Side-chain replacements in a minibinder against a WD40 repeat protein

The target is a WD40 repeat protein from Gammaproteobacteria, possibly a single domain of it: MVINKMLGLFKKDKSDSYVESVLNIPSSSEKWLPVLQVAVGGLTEVGFSHKQNHLLLVVSSSGRSVYNCINGEKLARDYSDHADWYSPLSLICKGIGPLSHEDISISGLCGGGLPMYNRYGESLVRVAPQWPLELLIWCPKNKDALTVGHQDGCIRLASDHFICTGFSWDGEFIVSATSSDFTVWCRK

The starting design is a 94-residue minibinder: GPLTDEEIEELYEDLERMLDEPDPEEFARLPSQLRRAYRAMREFFRFLERNGFTPEEIEELKQAALAALREHGPDSLIIRIEEAMEVVREERAR

Predicted structure:
Amino acid sequence: MVINKMLGLFKKDKSDSYVESVLNIPSSSEKWLPVLQVAVGGLTEVGFSHKQNHLLLVVSSSGRSVYNCINGEKLARDYSDHADWYSPLSLICKGIGPLSHEDISISGLCGGGLPMYNRYGESLVRVAPQWPLELLIWCPKNKDALTVGHQDGCIRLASDHFICTGFSWDGEFIVSATSSDFTVWCRK
Amino acid sequence: GPLTDEEIEELYEDLERMLDEPDPEEFARLPSQLRRAYRAMREFFRFLERNGFTPEEIEELKQAALAALREHGPDSLIIRIEEAMEVVREERAR
Repeated sequence: MVINKMLGLFKKDKSDSYVESVLNIPSSSEKWLPVLQVAVGGLTEVGFSHKQNHLLLVVSSSGRSVYNCINGEKLARDYSDHADWYSPLSLICKGIGPLSHEDISISGLCGGGLPMYNRYGESLVRVAPQWPLELLIWCPKNKDALTVGHQDGCIRLASDHFICTGFSWDGEFIVSATSSDFTVWCRK
Repeated sequence: GPLTDEEIEELYEDLERMLDEPDPEEFARLPSQLRRAYRAMREFFRFLERNGFTPEEIEELKQAALAALREHGPDSLIIRIEEAMEVVREERAR
């Protein structure tokens, strides 16, 4: 009896309730304003500066660049081949331009990670109700995108095949990156 | 770009293999949703063992869980596992 009930749970189509609830999470930008949406072929890693949290380093097969996430401006670009400035085994990339003289913690294909929680008690979660497509969900304090009834206030930011997602170290920005582009949101 | 059907099936086959022969390096390379599903399945099988299910019963539930993974995806599987464990907790009188 118990085993048959469990087998029934795995076979039922009730997953429609979960899929529907996640897809009903609004995509409104009331809390988060997109400030960058940039195509980057061969994107491999991103990293926020620990010292200047609004500056984002982006690494690709063609080099590296730095963006100002407050105003969306590209501040620096370096097309040099990967050399001593790129240390994927240490999860570090040397900065350029305004980040010259700073080693940036990078995340993406090399591993690493950006915060999925922040000082405000908010979280980011990647959910896949229509696997393998992922949704990036922002959850206010004490909310959870995987729990029906606890999704109120959550925001669906993006849908893609992400290589990295996370907050800036101060929690004021969110980035999502794929192998071909990245998007940054600023807290409103 | 998007994973092909062949790549997705290879990932499912890799996950199934790792249930029998854990491989931390291979696990770390799984997409995050499959890593969570893998951990949920391993936790579920340990829970079943602790609750006196036979190896034959666990194998049957393993195959049902893998089928659910393929049919309904990793997030749905995780939820169904939690529901299944709750059924066991509710039925446990001892």

All structures and binding effects here are computed, not measured, and may be mistaken.

The first trial changes the binder's alanine 37 to valine and is predicted to be neutral. Neither side chain at this position in helix 3 keeps steady contact with the target. The starting design remains the incumbent, the best design so far.

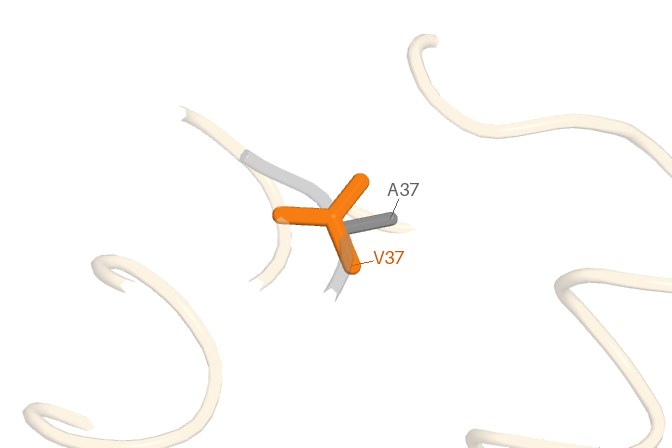
Alanine 37 to valine, with no target residue near enough to draw; close-ups show the old side chain in gray, the new in orange and target residues in blue. Each close-up shows one of several predicted models, with close polar atoms joined by dashes; the text goes by what most predictions agree on, which may be fewer bonds.

Replacing alanine 84 with aspartate, in helix 5, is predicted to weaken binding and is discarded. The alanine rests against the target's Met6, whereas the variant yields no reliable bound structure. A charged group is probably poorly tolerated against this nonpolar surface.

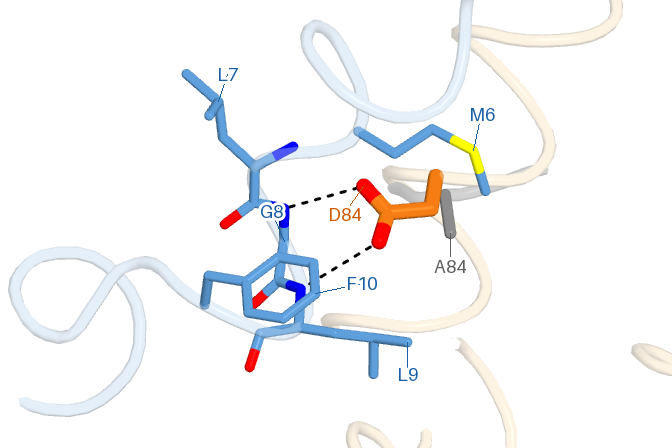
Alanine 84 to aspartate, with target residues Met6 through Phe10.

Leucine 61 to phenylalanine, in helix 4, is predicted to be neutral. Both side chains lie against the target's Ile3, Met6, Leu7 and Phe10, so this hydrophobic patch seems to accept a ring without rewarding it. Leucine stays.

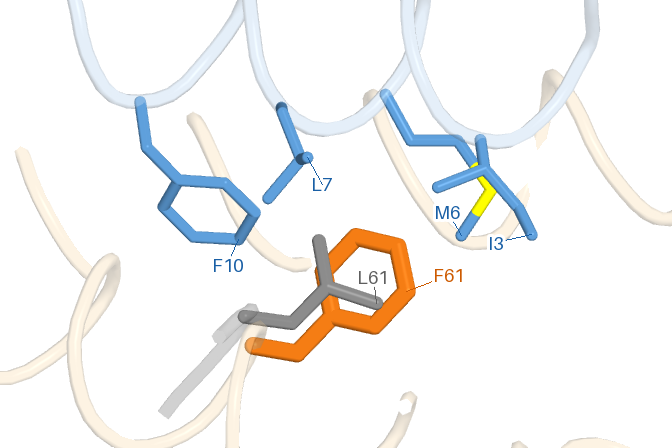
Leucine 61 to phenylalanine, with the target's Ile3, Met6, Leu7 and Phe10.

Changing leucine 34 to valine, in helix 3, leaves predicted binding about the same. The shorter side chain still reaches the target's Trp131, and the incumbent stands.

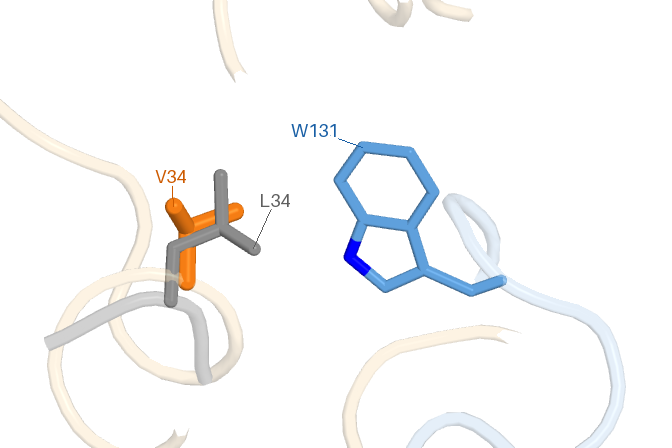
Leucine 34 to valine, with the target's Trp131.

The replacement of phenylalanine 53 with isoleucine is predicted to be neutral and is not kept. This loop residue trades the target's Met6 for Ile3, exchanging one nonpolar partner for another on the same helix.

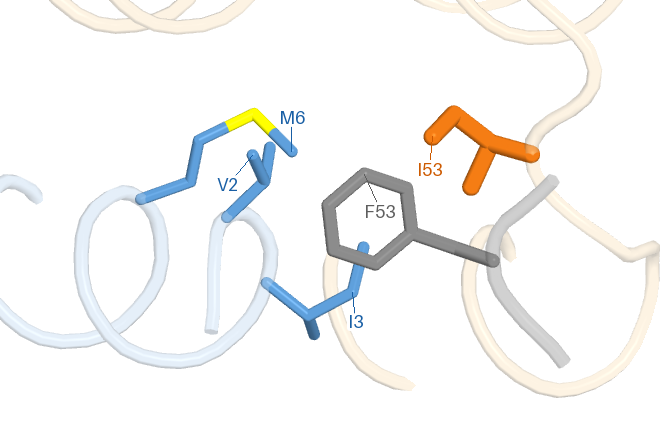
Phenylalanine 53 to isoleucine, with the target's Val2, Ile3 and Met6.

Glutamine 33 to leucine, in helix 3, is predicted to strengthen binding. Glutamine hydrogen-bonds to the backbone of the target's Arg126 and lies against Val127, Ala128 and Trp131. Leucine gives up the bond but keeps the packing, and these largely nonpolar neighbors probably suit a hydrocarbon better than an amide. The variant becomes the incumbent.

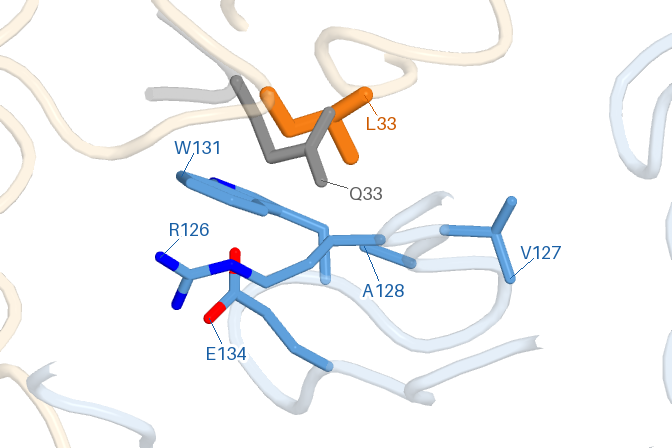
Glutamine 33 to leucine, with the target's Arg126, Val127, Ala128, Trp131 and Glu134.

The next trial pairs tyrosine 12 to glycine with glutamate 91 to glycine, and is predicted to be neutral. Tyr12, in helix 1, loses its hydrogen bond to the target's Trp131, and Glu91, in helix 5, its contact with the target's Val2. The binder's Leu3 and Ile8 take over packing against Trp131 from Leu33 and Leu34, which may compensate. Neither glycine is kept.

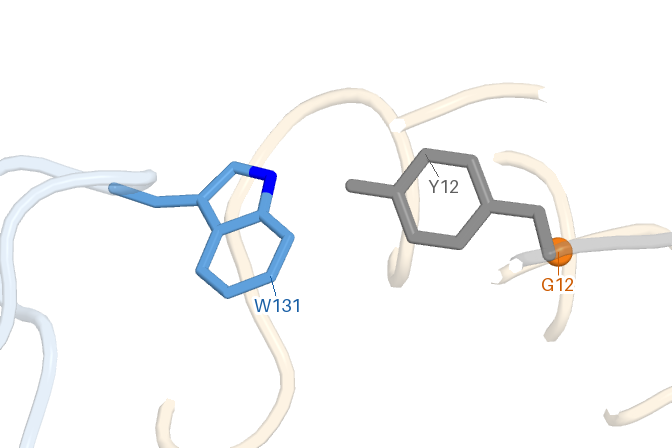
Tyrosine 12 to glycine, with the target's Trp131.

Turning leucine 3 to proline is predicted to be beneficial. In the incumbent, this loop leucine only grazes the target's Pro132 and His161, while proline settles against both. Its ring restricts the backbone and may hold the binder's N-terminus in place. Pro3 joins Leu33 in the new incumbent.

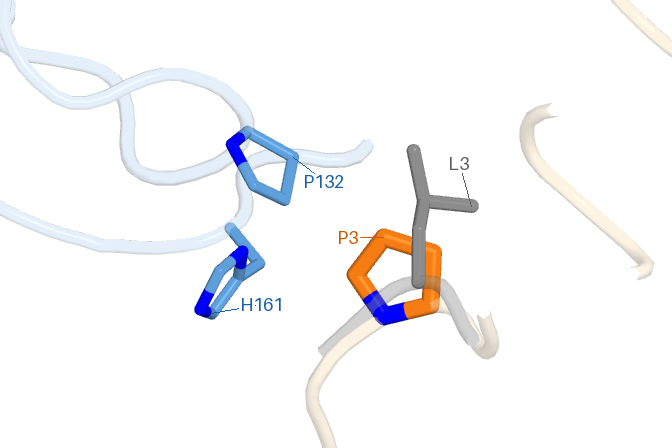
Leucine 3 to proline, with the target's Pro132 and His161.

Arginine 36 to glutamate, in helix 3, is predicted to be deleterious. The incumbent's arginine forms a salt bridge with the target's Asp144 and leans on Leu146. Glutamate keeps neither contact, plausibly because it is shorter and shares the aspartate's negative charge. Arginine is retained.

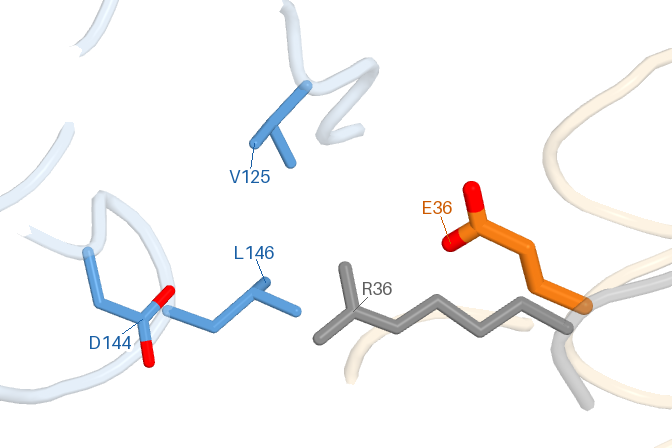
Arginine 36 to glutamate, with the target's Val125, Asp144 and Leu146.

Together, proline 3 to leucine and threonine 4 to serine are predicted to weaken binding, and both are dropped. The restored leucine loses hold of the target's Pro132 and His161, and neither residue at position 4 makes steady contact. The earlier gain from proline alone points to its removal as the likely cause.

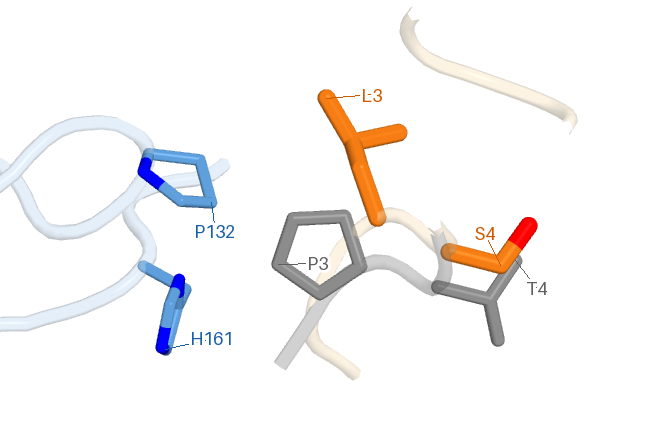
Proline 3 to leucine and threonine 4 to serine, with the target's Pro132 and His161.

Predicted binding hardly moves when phenylalanine 44, in helix 3, changes to methionine. The ring touches the target's Met6 and Phe10, while methionine keeps only Phe10, which apparently suffices. The incumbent is unchanged.

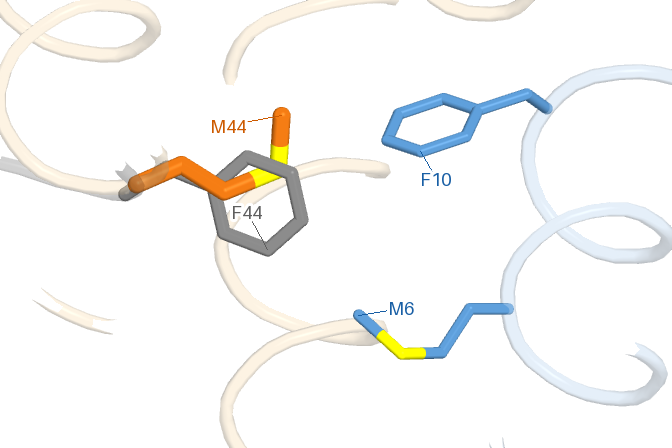
Phenylalanine 44 to methionine, with the target's Met6 and Phe10.

Combining proline 74 to valine with glutamate 83 to alanine, both in helix 5, is predicted to be strongly deleterious. Valine loses the proline's packing against the target's Trp131, and alanine still touches the target's Leu9 but cannot form the salt bridge to Lys12. The binder's Leu33 also slips off the target's Val127 and Ala128, suggesting a wider shift. The trial cannot separate the two replacements, and both are discarded.

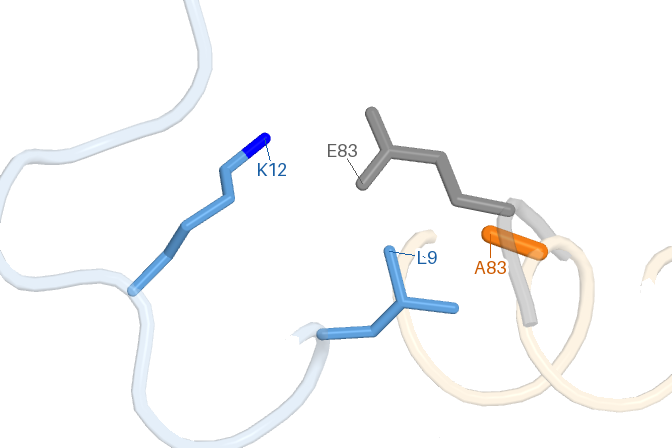
Glutamate 83 to alanine, with the target's Leu9 and Lys12.

Aspartate 75 to tyrosine, made with glutamate 91 to phenylalanine, is predicted to weaken binding. Asp75, in helix 5, hydrogen-bonds to the target's Tyr18 and the backbone of Ala128. Tyrosine exchanges those bonds for packing against the target's Val127, Ala128, Pro129 and Leu146, while position 91 still touches Val2. The lost bonds are a plausible cause, though neither replacement is tested alone. The incumbent stands.

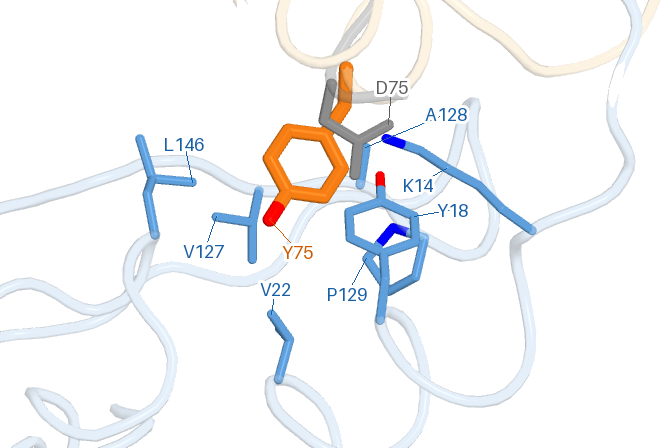
Aspartate 75 to tyrosine, with target residues including Tyr18, Val127, Ala128, Pro129 and Leu146.

A trial of arginine 36 to serine with glutamate 91 to methionine is predicted to be deleterious and is set aside. Methionine preserves the contact with the target's Val2, but serine reaches neither Asp144 nor Leu146. Read alongside the glutamate variant at position 36, this suggests that losing the long, positive side chain is costly even without charge repulsion.

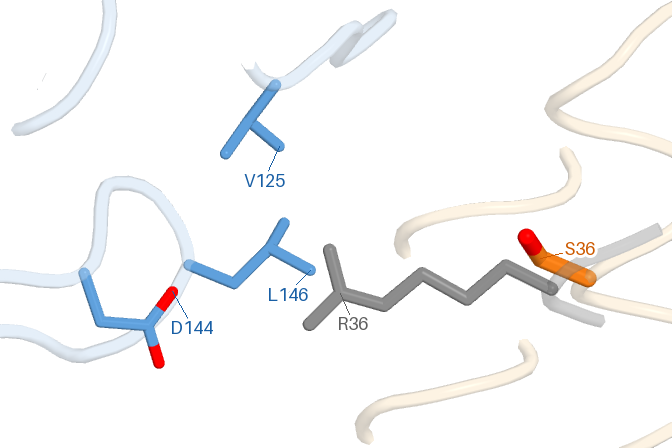
Arginine 36 to serine, with the target's Val125, Asp144 and Leu146.

Glutamate 83 to isoleucine plus glutamate 91 to alanine is predicted to weaken binding. Isoleucine keeps the target's Leu9 but forfeits the salt bridge to Lys12, and alanine only brushes Val2. The binder's Arg80 also stops packing against the target's Leu9 and Lys12. Any of these losses could contribute, and both glutamates stay.

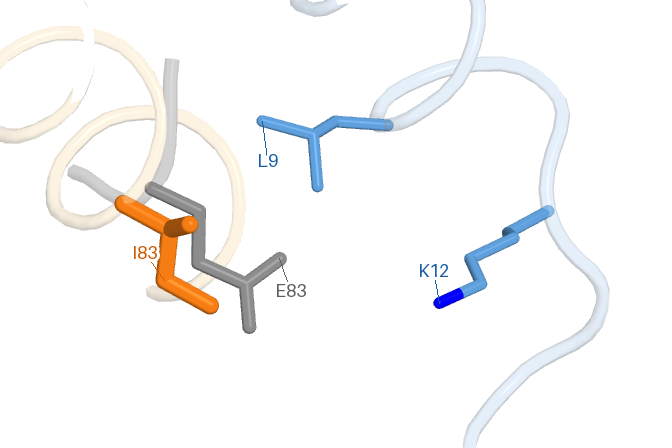
Glutamate 83 to isoleucine, with the target's Leu9 and Lys12.

Replacing serine 32 with tyrosine, in helix 3, is predicted to strengthen binding. The incumbent's serine scarcely reaches the target's Arg126, whereas tyrosine lies against both Arg126 and Met116. An aromatic face pairs well with arginine and methionine, so it probably covers surface that serine leaves unused. Tyr32 enters the incumbent.

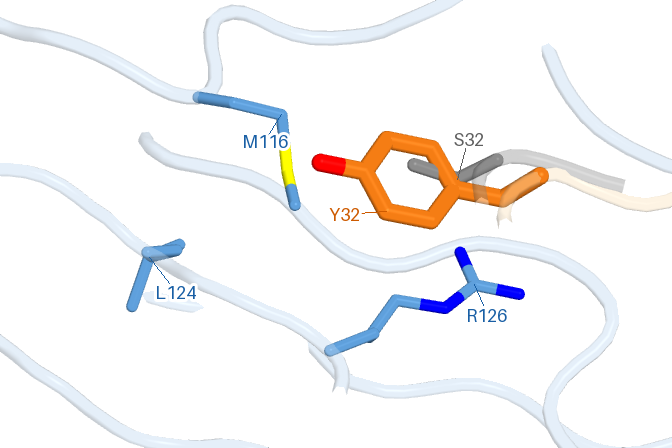
Serine 32 to tyrosine, with the target's Met116, Leu124 and Arg126.

Histidine 72 to asparagine, together with isoleucine 78 to valine, is predicted to be beneficial, and both are carried forward. Like histidine, Asn72 in helix 4 touches the target's Asp13 and Lys14 and hydrogen-bonds to the backbone of Lys12, but it adds a bond to the backbone of Lys14. Val78, in helix 5, grazes the target's Leu146, where isoleucine has no steady contact. The amide may suit this loop better, although neither replacement can be credited alone. The gain comes despite the binder's Glu83 losing its salt bridge to the target's Lys12.

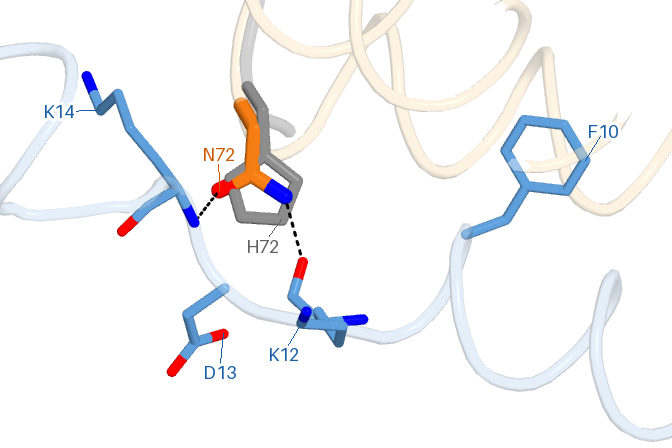
Histidine 72 to asparagine, with the target's Phe10, Lys12, Asp13 and Lys14.

The best design overall carries Pro3, Tyr32, Leu33, Asn72 and Val78, and is predicted to bind much more strongly than the starting design: GPPTDEEIEELYEDLERMLDEPDPEEFARLPYLLRRAYRAMREFFRFLERNGFTPEEIEELKQAALAALRENGPDSLVIRIEEAMEVVREERAR

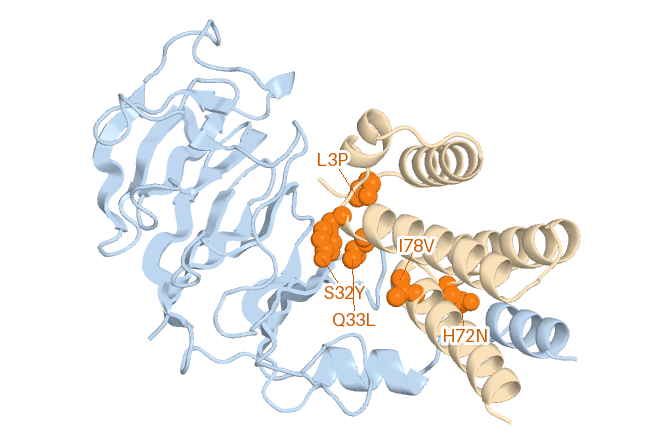
The final complex, with the target in pale blue, the binder in pale orange and side chains that differ from the start as orange spheres.

The predictions favor a nonpolar face against the target's N-terminal Ile3, Met6, Leu7 and Phe10, supplied by binder residues including Phe44, Phe53, Leu61 and Ala84. The hydrophobic alternatives tried at 44, 53 and 61 are tolerated but add nothing. Around the target's Arg126, Trp131 and Pro132, the predicted gains come from an aromatic ring at binder position 32, leucine at 33 and proline at 3.

On the polar side, the predictions favor keeping the binder's Arg36, which in the final model contacts the target's Leu146 and the backbone of Arg126. Evidence from paired replacements, which is less certain, supports Asn72 with Val78, and retaining Pro74, the hydrogen-bonding Asp75 and Glu83, though the Glu83 salt bridge appears dispensable. The changes to avoid, by these predictions, are a negative charge at 84, a short or acidic side chain at 36, and the joint loss of Pro74 and Glu83.